# A minibinder against a TonB C-terminal domain

The starting design is an 82-residue minibinder that lays two helices and a strand against a TonB C-terminal domain-containing protein from Comamonadaceae. All structures and effects here are computed, not measured.

Target: MEVTQGQTQYIREPRVTYPAMSKRLGEAGVVIVAVYFNNAGIPKRAEIFKSSGYDRLDQAARDAALSSQVTPFRQPGANEATVYLLKAPFNFTLTQ

Starting design: QASLFGFKEAHSREFLVRQIRRAGSVPELIEELYRLSRRYESESERERFRREVREALLEEAPENVEYFEAAEDNGKPFTVRQ

This is the structural model for those sequences.
Amino acid sequence: MEVTQGQTQYIREPRVTYPAMSKRLGEAGVVIVAVYFNNAGIPKRAEIFKSSGYDRLDQAARDAALSSQVTPFRQPGANEATVYLLKAPFNFTLTQ
Amino acid sequence: QASLFGFKEAHSREFLVRQIRRAGSVPELIEELYRLSRRYESESERERFRREVREALLEEAPENVEYFEAAEDNGKPFTVRQ
Repeated sequence: MEVTQGQTQYIREPRVTYPAMSKRLGEAGVVIVAVYFNNAGIPKRAEIFKSSGYDRLDQAARDAALSSQVTPFRQPGANEATVYLLKAPFNFTLTQ
Repeated sequence: QASLFGFKEAHSREFLVRQIRRAGSVPELIEELYRLSRRYESESERERFRREVREALLEEAPENVEYFEAAEDNGKPFTVRQ
């Protein structure tokens, strides 16, 4: 099921670190991670929905997404197998 | 940066199109627009503002619409600065 605005909130936001090699190489950009949460708001799977063009940035965002937690979902008719898709956008930017 | 957007000016489609056209980074502009939107007192004003932003992006920077839509559903974008 795709999550829309207001259905959940982060209990723990993704903790993302700018990869050191990416900083040295000047790599920057947007990555959107598709994160699949269970009913309890625990991430079970994550995949790159839109790549930044740099694998290091993409994987840093994916790992950060898997470290997150959101509030439990309340969906009528849901069961233990129900998964909730949230697209988490990350913008890696180099400050001048 | 506070001077980039007067509160009233953030509603204008023409103003938003100009800001997108002149932006050095459209994703960073989107992040600032989200912060600005929290200053509206009514939900209907916030909804209209977000709709105007989406339409301006479709016009001037359609490749950034996915980022904006994800930020809306996620509640905010995540900026990672060095």

The binder's strand pairs with target residues Pro89 to Thr93, while helices 3 and 5 cover the adjoining sheet. Each mutant is made from, and compared with, the best design so far, called the incumbent. Residues are the binder's unless marked as the target's.

1. Glu72Asp/Phe78Trp changes a glutamate grazing target Gln5 and a strand phenylalanine nestled among target Tyr10, Glu13, Pro14 and Phe90. The mutant ranks far lower for predicted binding. No reliable pose emerges, possibly because the indole is too bulky.

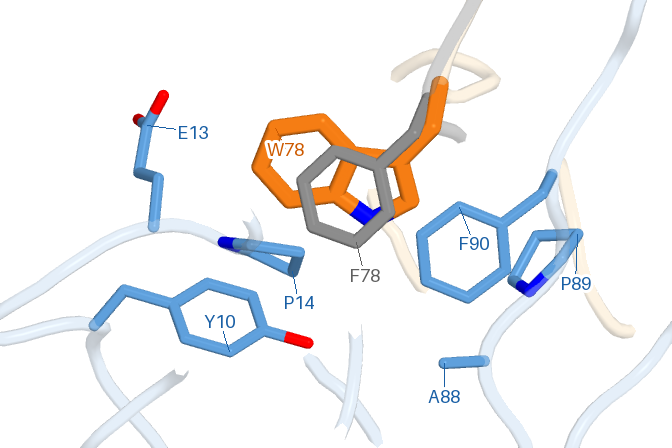
Phe78Trp beside target Tyr10, Pro14 and Phe90, with the old side chain gray, the new one orange and target residues blue. Here and below, any dashes link polar atoms that lie close in one sampled model; a bond that most other predictions lack is treated as absent in the text.

2. Glu28Asp/Val80Ala shortens a helix 3 residue hydrogen-bonded to target Thr93 and a strand residue resting on target Val16, Tyr18 and Phe92. The predicted effect on binding is an improvement, and both changes are kept. Asp28 bonds to target Asn91, Thr93 and Thr95, while Ala80 retains valine's partners. Shorter side chains may let the binder settle closer, though neither change is isolated.

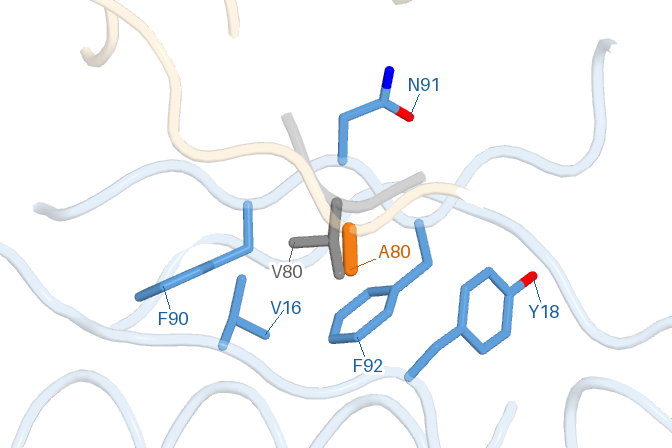
Val80Ala beside target Val16, Tyr18 and Phe92.

3. Ala80Leu/Gln82Thr enlarges that alanine and replaces the terminal glutamine, which lies against target Tyr18, Lys23 and Leu94. Modelled binding is severely compromised, leaving the pose uncertain. Leucine may pry the paired strands apart, or threonine may lack glutamine's reach.

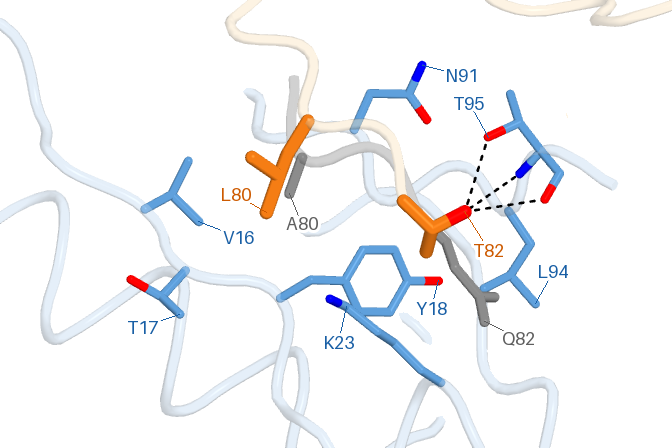
Ala80Leu/Gln82Thr beside target Val16, Tyr18, Lys23 and Leu94.

4. Phe78Met removes the ring that sits among target Tyr10, Pro14, Pro89 and Phe90. Engagement is expected to be greatly impaired, and no dependable placement is found. A flexible chain probably cannot replace a flat ring between these aromatics and prolines.

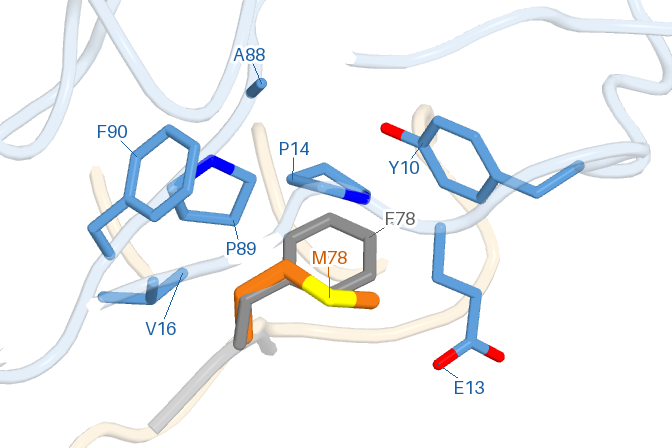
Phe78Met among target Tyr10, Pro14, Pro89 and Phe90.

5. Glu66Tyr/Tyr67Trp alters helix 5, where Glu66 skims target Ile32, Phe49 and Lys50, and Tyr67 covers target Val30, Pro89 and Asn91. Per the model, binding moves sharply downward. Without a trustworthy pose, crowding by the larger rings is only a guess.

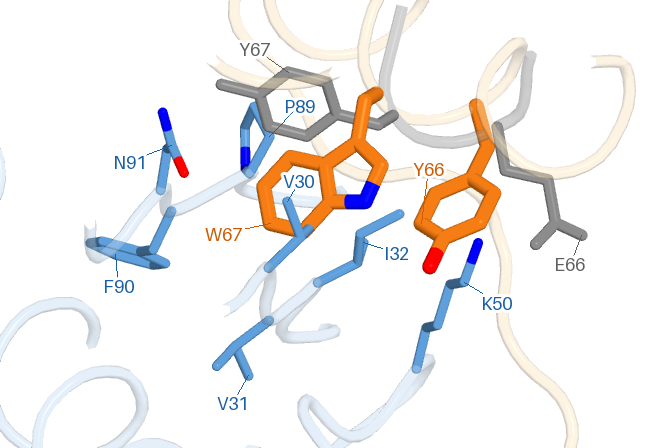
Glu66Tyr/Tyr67Trp laid onto the earlier pose, near target Val30, Ile32, Lys50 and Pro89.

6. Glu63Lys/Glu66Tyr replaces two glutamates near target Lys50, to which Glu63 makes a backbone hydrogen bond. The result is a large loss in predicted affinity, with no settled pose. The target lysine may prefer acidic neighbors, although Tyr66, shared with the previous mutant, could also be responsible.

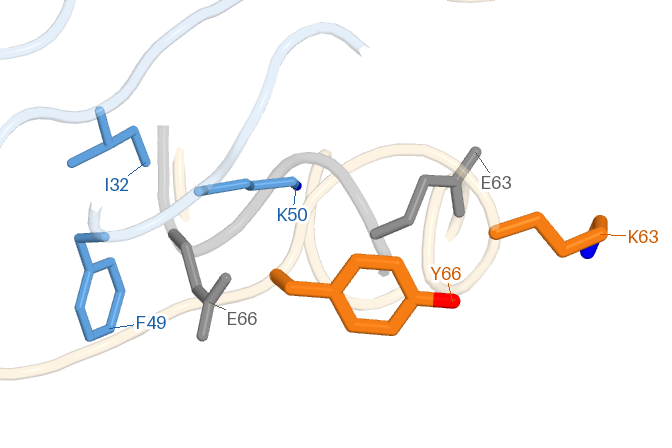
Glu63Lys/Glu66Tyr laid onto the earlier pose, near target Ile32, Phe49 and Lys50.

7. Tyr40Phe/Ala71Ile changes a loop residue without lasting target contact and a helix 5 alanine that just reaches target Pro89. The mutant ranks higher for predicted binding and becomes the incumbent. Ile71 packs against that proline, while Phe40 stays out of contact. Fuller hydrophobic cover is the likelier cause, but the changes are not separated.

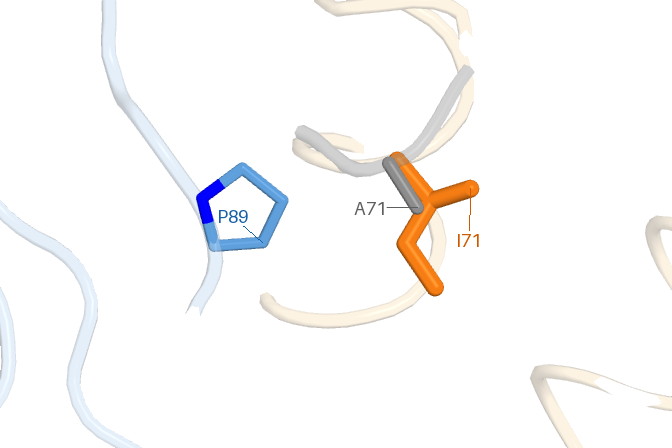
Ala71Ile beside target Pro89.

8. Asp73Glu/Asn74Asp alters the end of helix 5. Asp73 brushes target Leu86, and Asn74 hydrogen-bonds to target Tyr10 and the backbone of target Lys87. The computed effect on binding is a large reduction. Glu73 makes no stable contact, and Asp74 keeps only its packing against target Pro89. Aspartate lacks the amide's hydrogen-bond donor, which may explain the lost bonds.

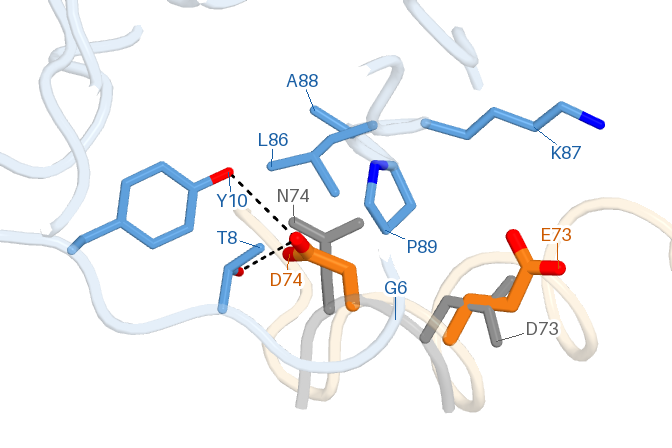
Asp73Glu/Asn74Asp near target Tyr10, Leu86, Lys87 and Pro89.

9. Phe78Leu/Arg81Ala replaces the ring beside target Tyr10 and Phe90 and an arginine leaning on target Thr93. Binding is predicted to be badly compromised. Leu78 occupies the same site but loses the backbone bond to target Asn91, and Ala81 only grazes target Tyr18. Leucine may anchor the strand less firmly.

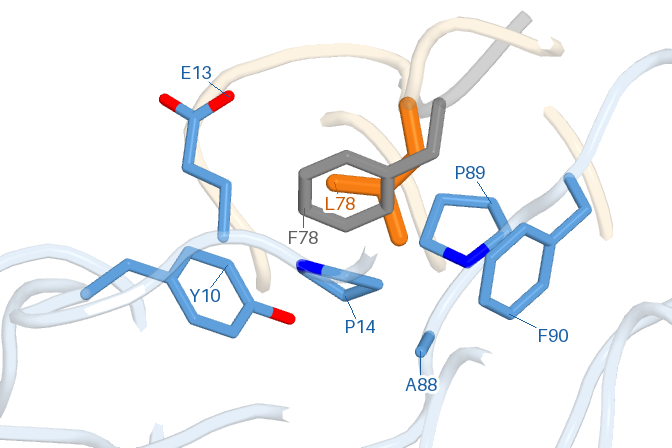
Phe78Leu among target Tyr10, Pro14 and Phe90.

10. Glu59Arg reverses a charge on helix 4, at a position with no persistent target contact. Engagement is expected to be enhanced, and the change is carried forward. Arg59 also stays off the target, so direct contacts do not explain the gain.

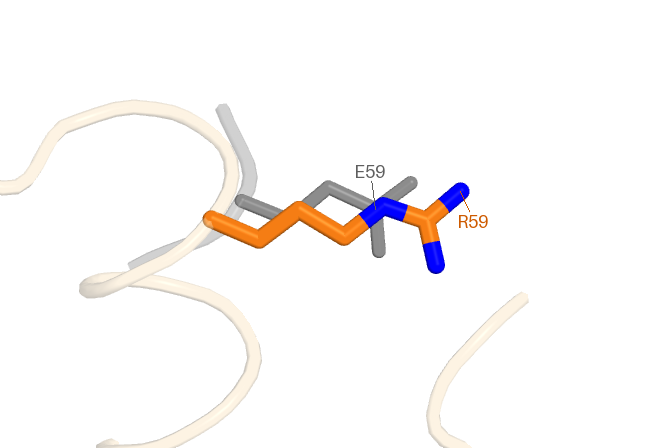
Glu59Arg, with no target residue near enough to draw.

11. Ala70Leu enlarges a helix 5 residue resting on target Pro89. Modelled binding moves steeply downward. Leu70 also reaches target Ile32 and Lys87, but Ile71 leaves target Pro89 and Asn74 leaves target Tyr10. The added bulk seems to displace its neighbors.

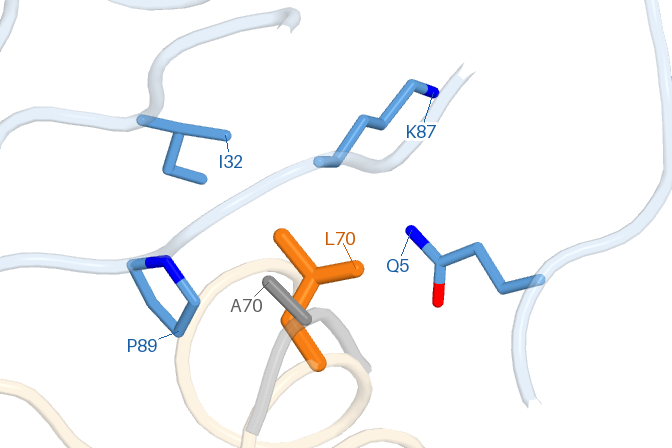
Ala70Leu beside target Ile32, Lys87 and Pro89.

12. Tyr67Met/Asn74Tyr removes the ring over target Val30 and Pro89 and the amide bonded to target Tyr10 and Lys87. The outcome is a large loss in computed affinity, and the pose is unresolved. Either lost ring packing or an oversized residue at 74 could account for it.

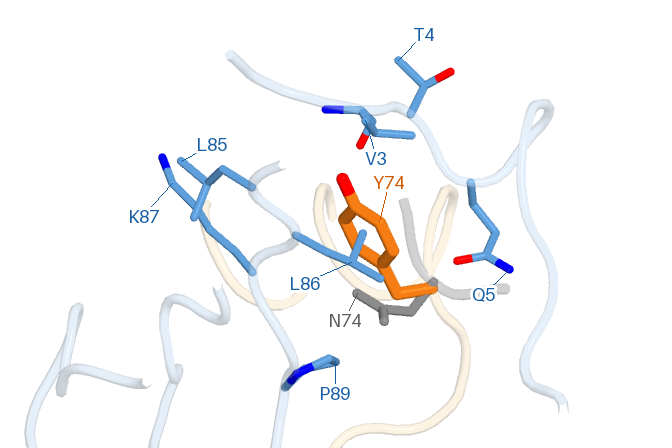
Asn74Tyr laid onto the earlier pose, near target Gln5, Leu86 and Lys87.

13. Ile71Ala/Gln82Arg trims the isoleucine on target Pro89 and replaces the glutamine against target Tyr18, Lys23 and Leu94. The mutant ranks far lower for predicted binding and cannot be placed reliably. Earlier designs dock with Ala71, so suspicion falls on Arg82, perhaps repelled by target Lys23.

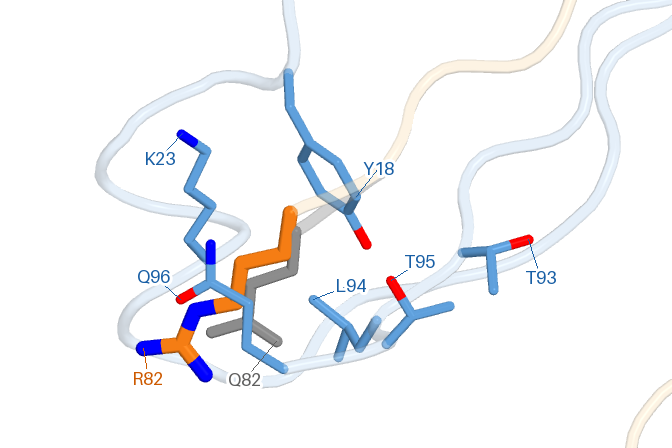
Gln82Arg beside target Tyr18, Lys23 and Leu94.

14. Thr79Val/Arg81Ala changes strand residues touching target Asn91 and Thr93, respectively. The predicted effect on binding is a reduction. Val79 makes only glancing contact, Ala81 pairs with the backbone of target Val16 and Tyr18, and Ala80 loses its backbone bond to target Thr93. This suggests a shifted, less favorable strand pairing.

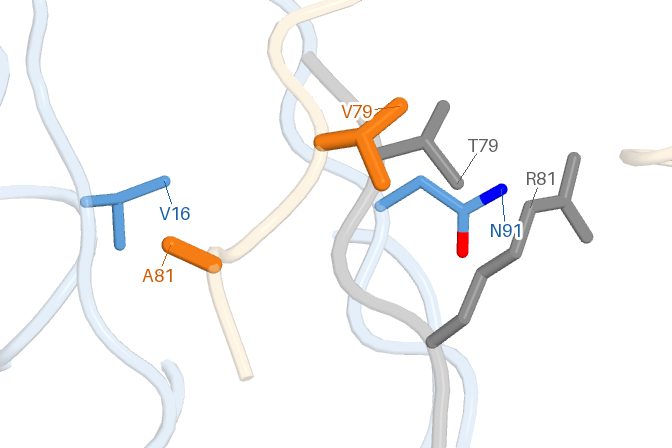
Thr79Val/Arg81Ala near target Val16 and Asn91, with the old binder laid onto the new pose.

15. Glu63Phe/Phe78Glu changes the residue bonded to target Lys50 and the ring against target Tyr10, Glu13 and Phe90. Modelled binding is heavily compromised, with no credible pose. A carboxylate probably suits this largely nonpolar site poorly, especially beside target Glu13, though Phe63 may contribute.

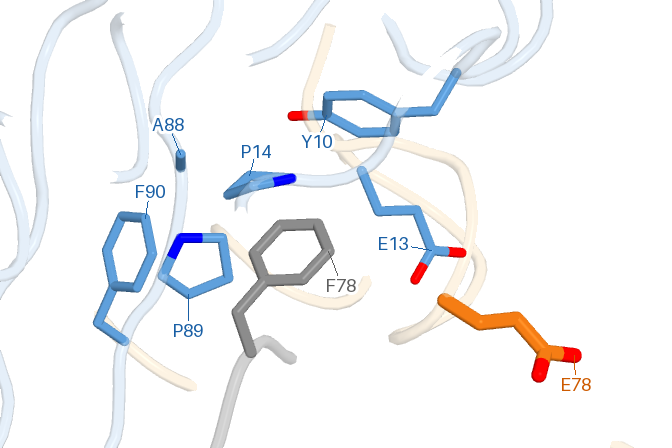
Phe78Glu laid onto the earlier pose, among target Tyr10, Glu13 and Phe90.

16. Asn74His/Ala80Val replaces the amide bonded to target Tyr10 and Lys87 and the alanine on target Val16, Tyr18 and Phe92. Engagement is expected to be roughly preserved, and the incumbent stays. His74 still bonds to target Tyr10, while Val80 keeps the strand pairing and also touches target Thr17. Both appear tolerable, although opposing effects could cancel.

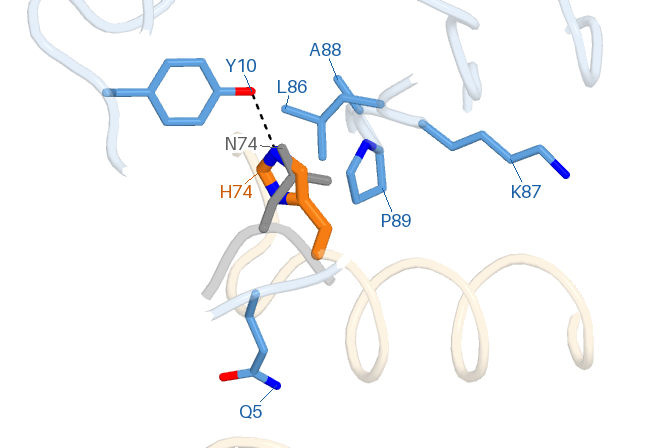
Asn74His beside target Tyr10, Leu86 and Pro89.

The best design is mutant 10, carrying Glu28Asp/Tyr40Phe/Glu59Arg/Ala71Ile/Val80Ala. Its predicted binding is far better than the starting design's, and its interface is modelled with confidence.

Final design: QASLFGFKEAHSREFLVRQIRRAGSVPDLIEELYRLSRRFESESERERFRREVREALLREAPENVEYFEAIEDNGKPFTARQ

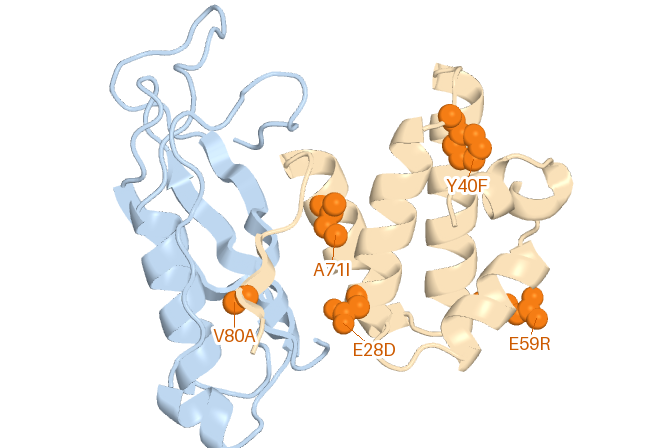
The final complex, with the target pale blue, the binder pale orange and side chains that differ from the start as orange spheres.

The predictions favor a binder strand paired with target Pro89 to Thr93 and anchored by Phe78, with alanine or valine at 80 and glutamine at 82. Around target Pro89 they favor aromatic Tyr67, small Ala70, hydrophobic Ile71, and asparagine or perhaps histidine at 74 to bond with target Tyr10. Asp28 suits the polar side chains of the target strand, and glutamates at 63 and 66 suit target Lys50. Arg59 helps for reasons that remain unclear.

The clearest things to avoid are methionine at 78 and leucine at 70. With less certainty, the paired changes also argue against other replacements of Phe78, leucine at 80, alanine at 81, aspartate or tyrosine at 74, tyrosine at 66, and positive charge near target Lys23 or Lys50.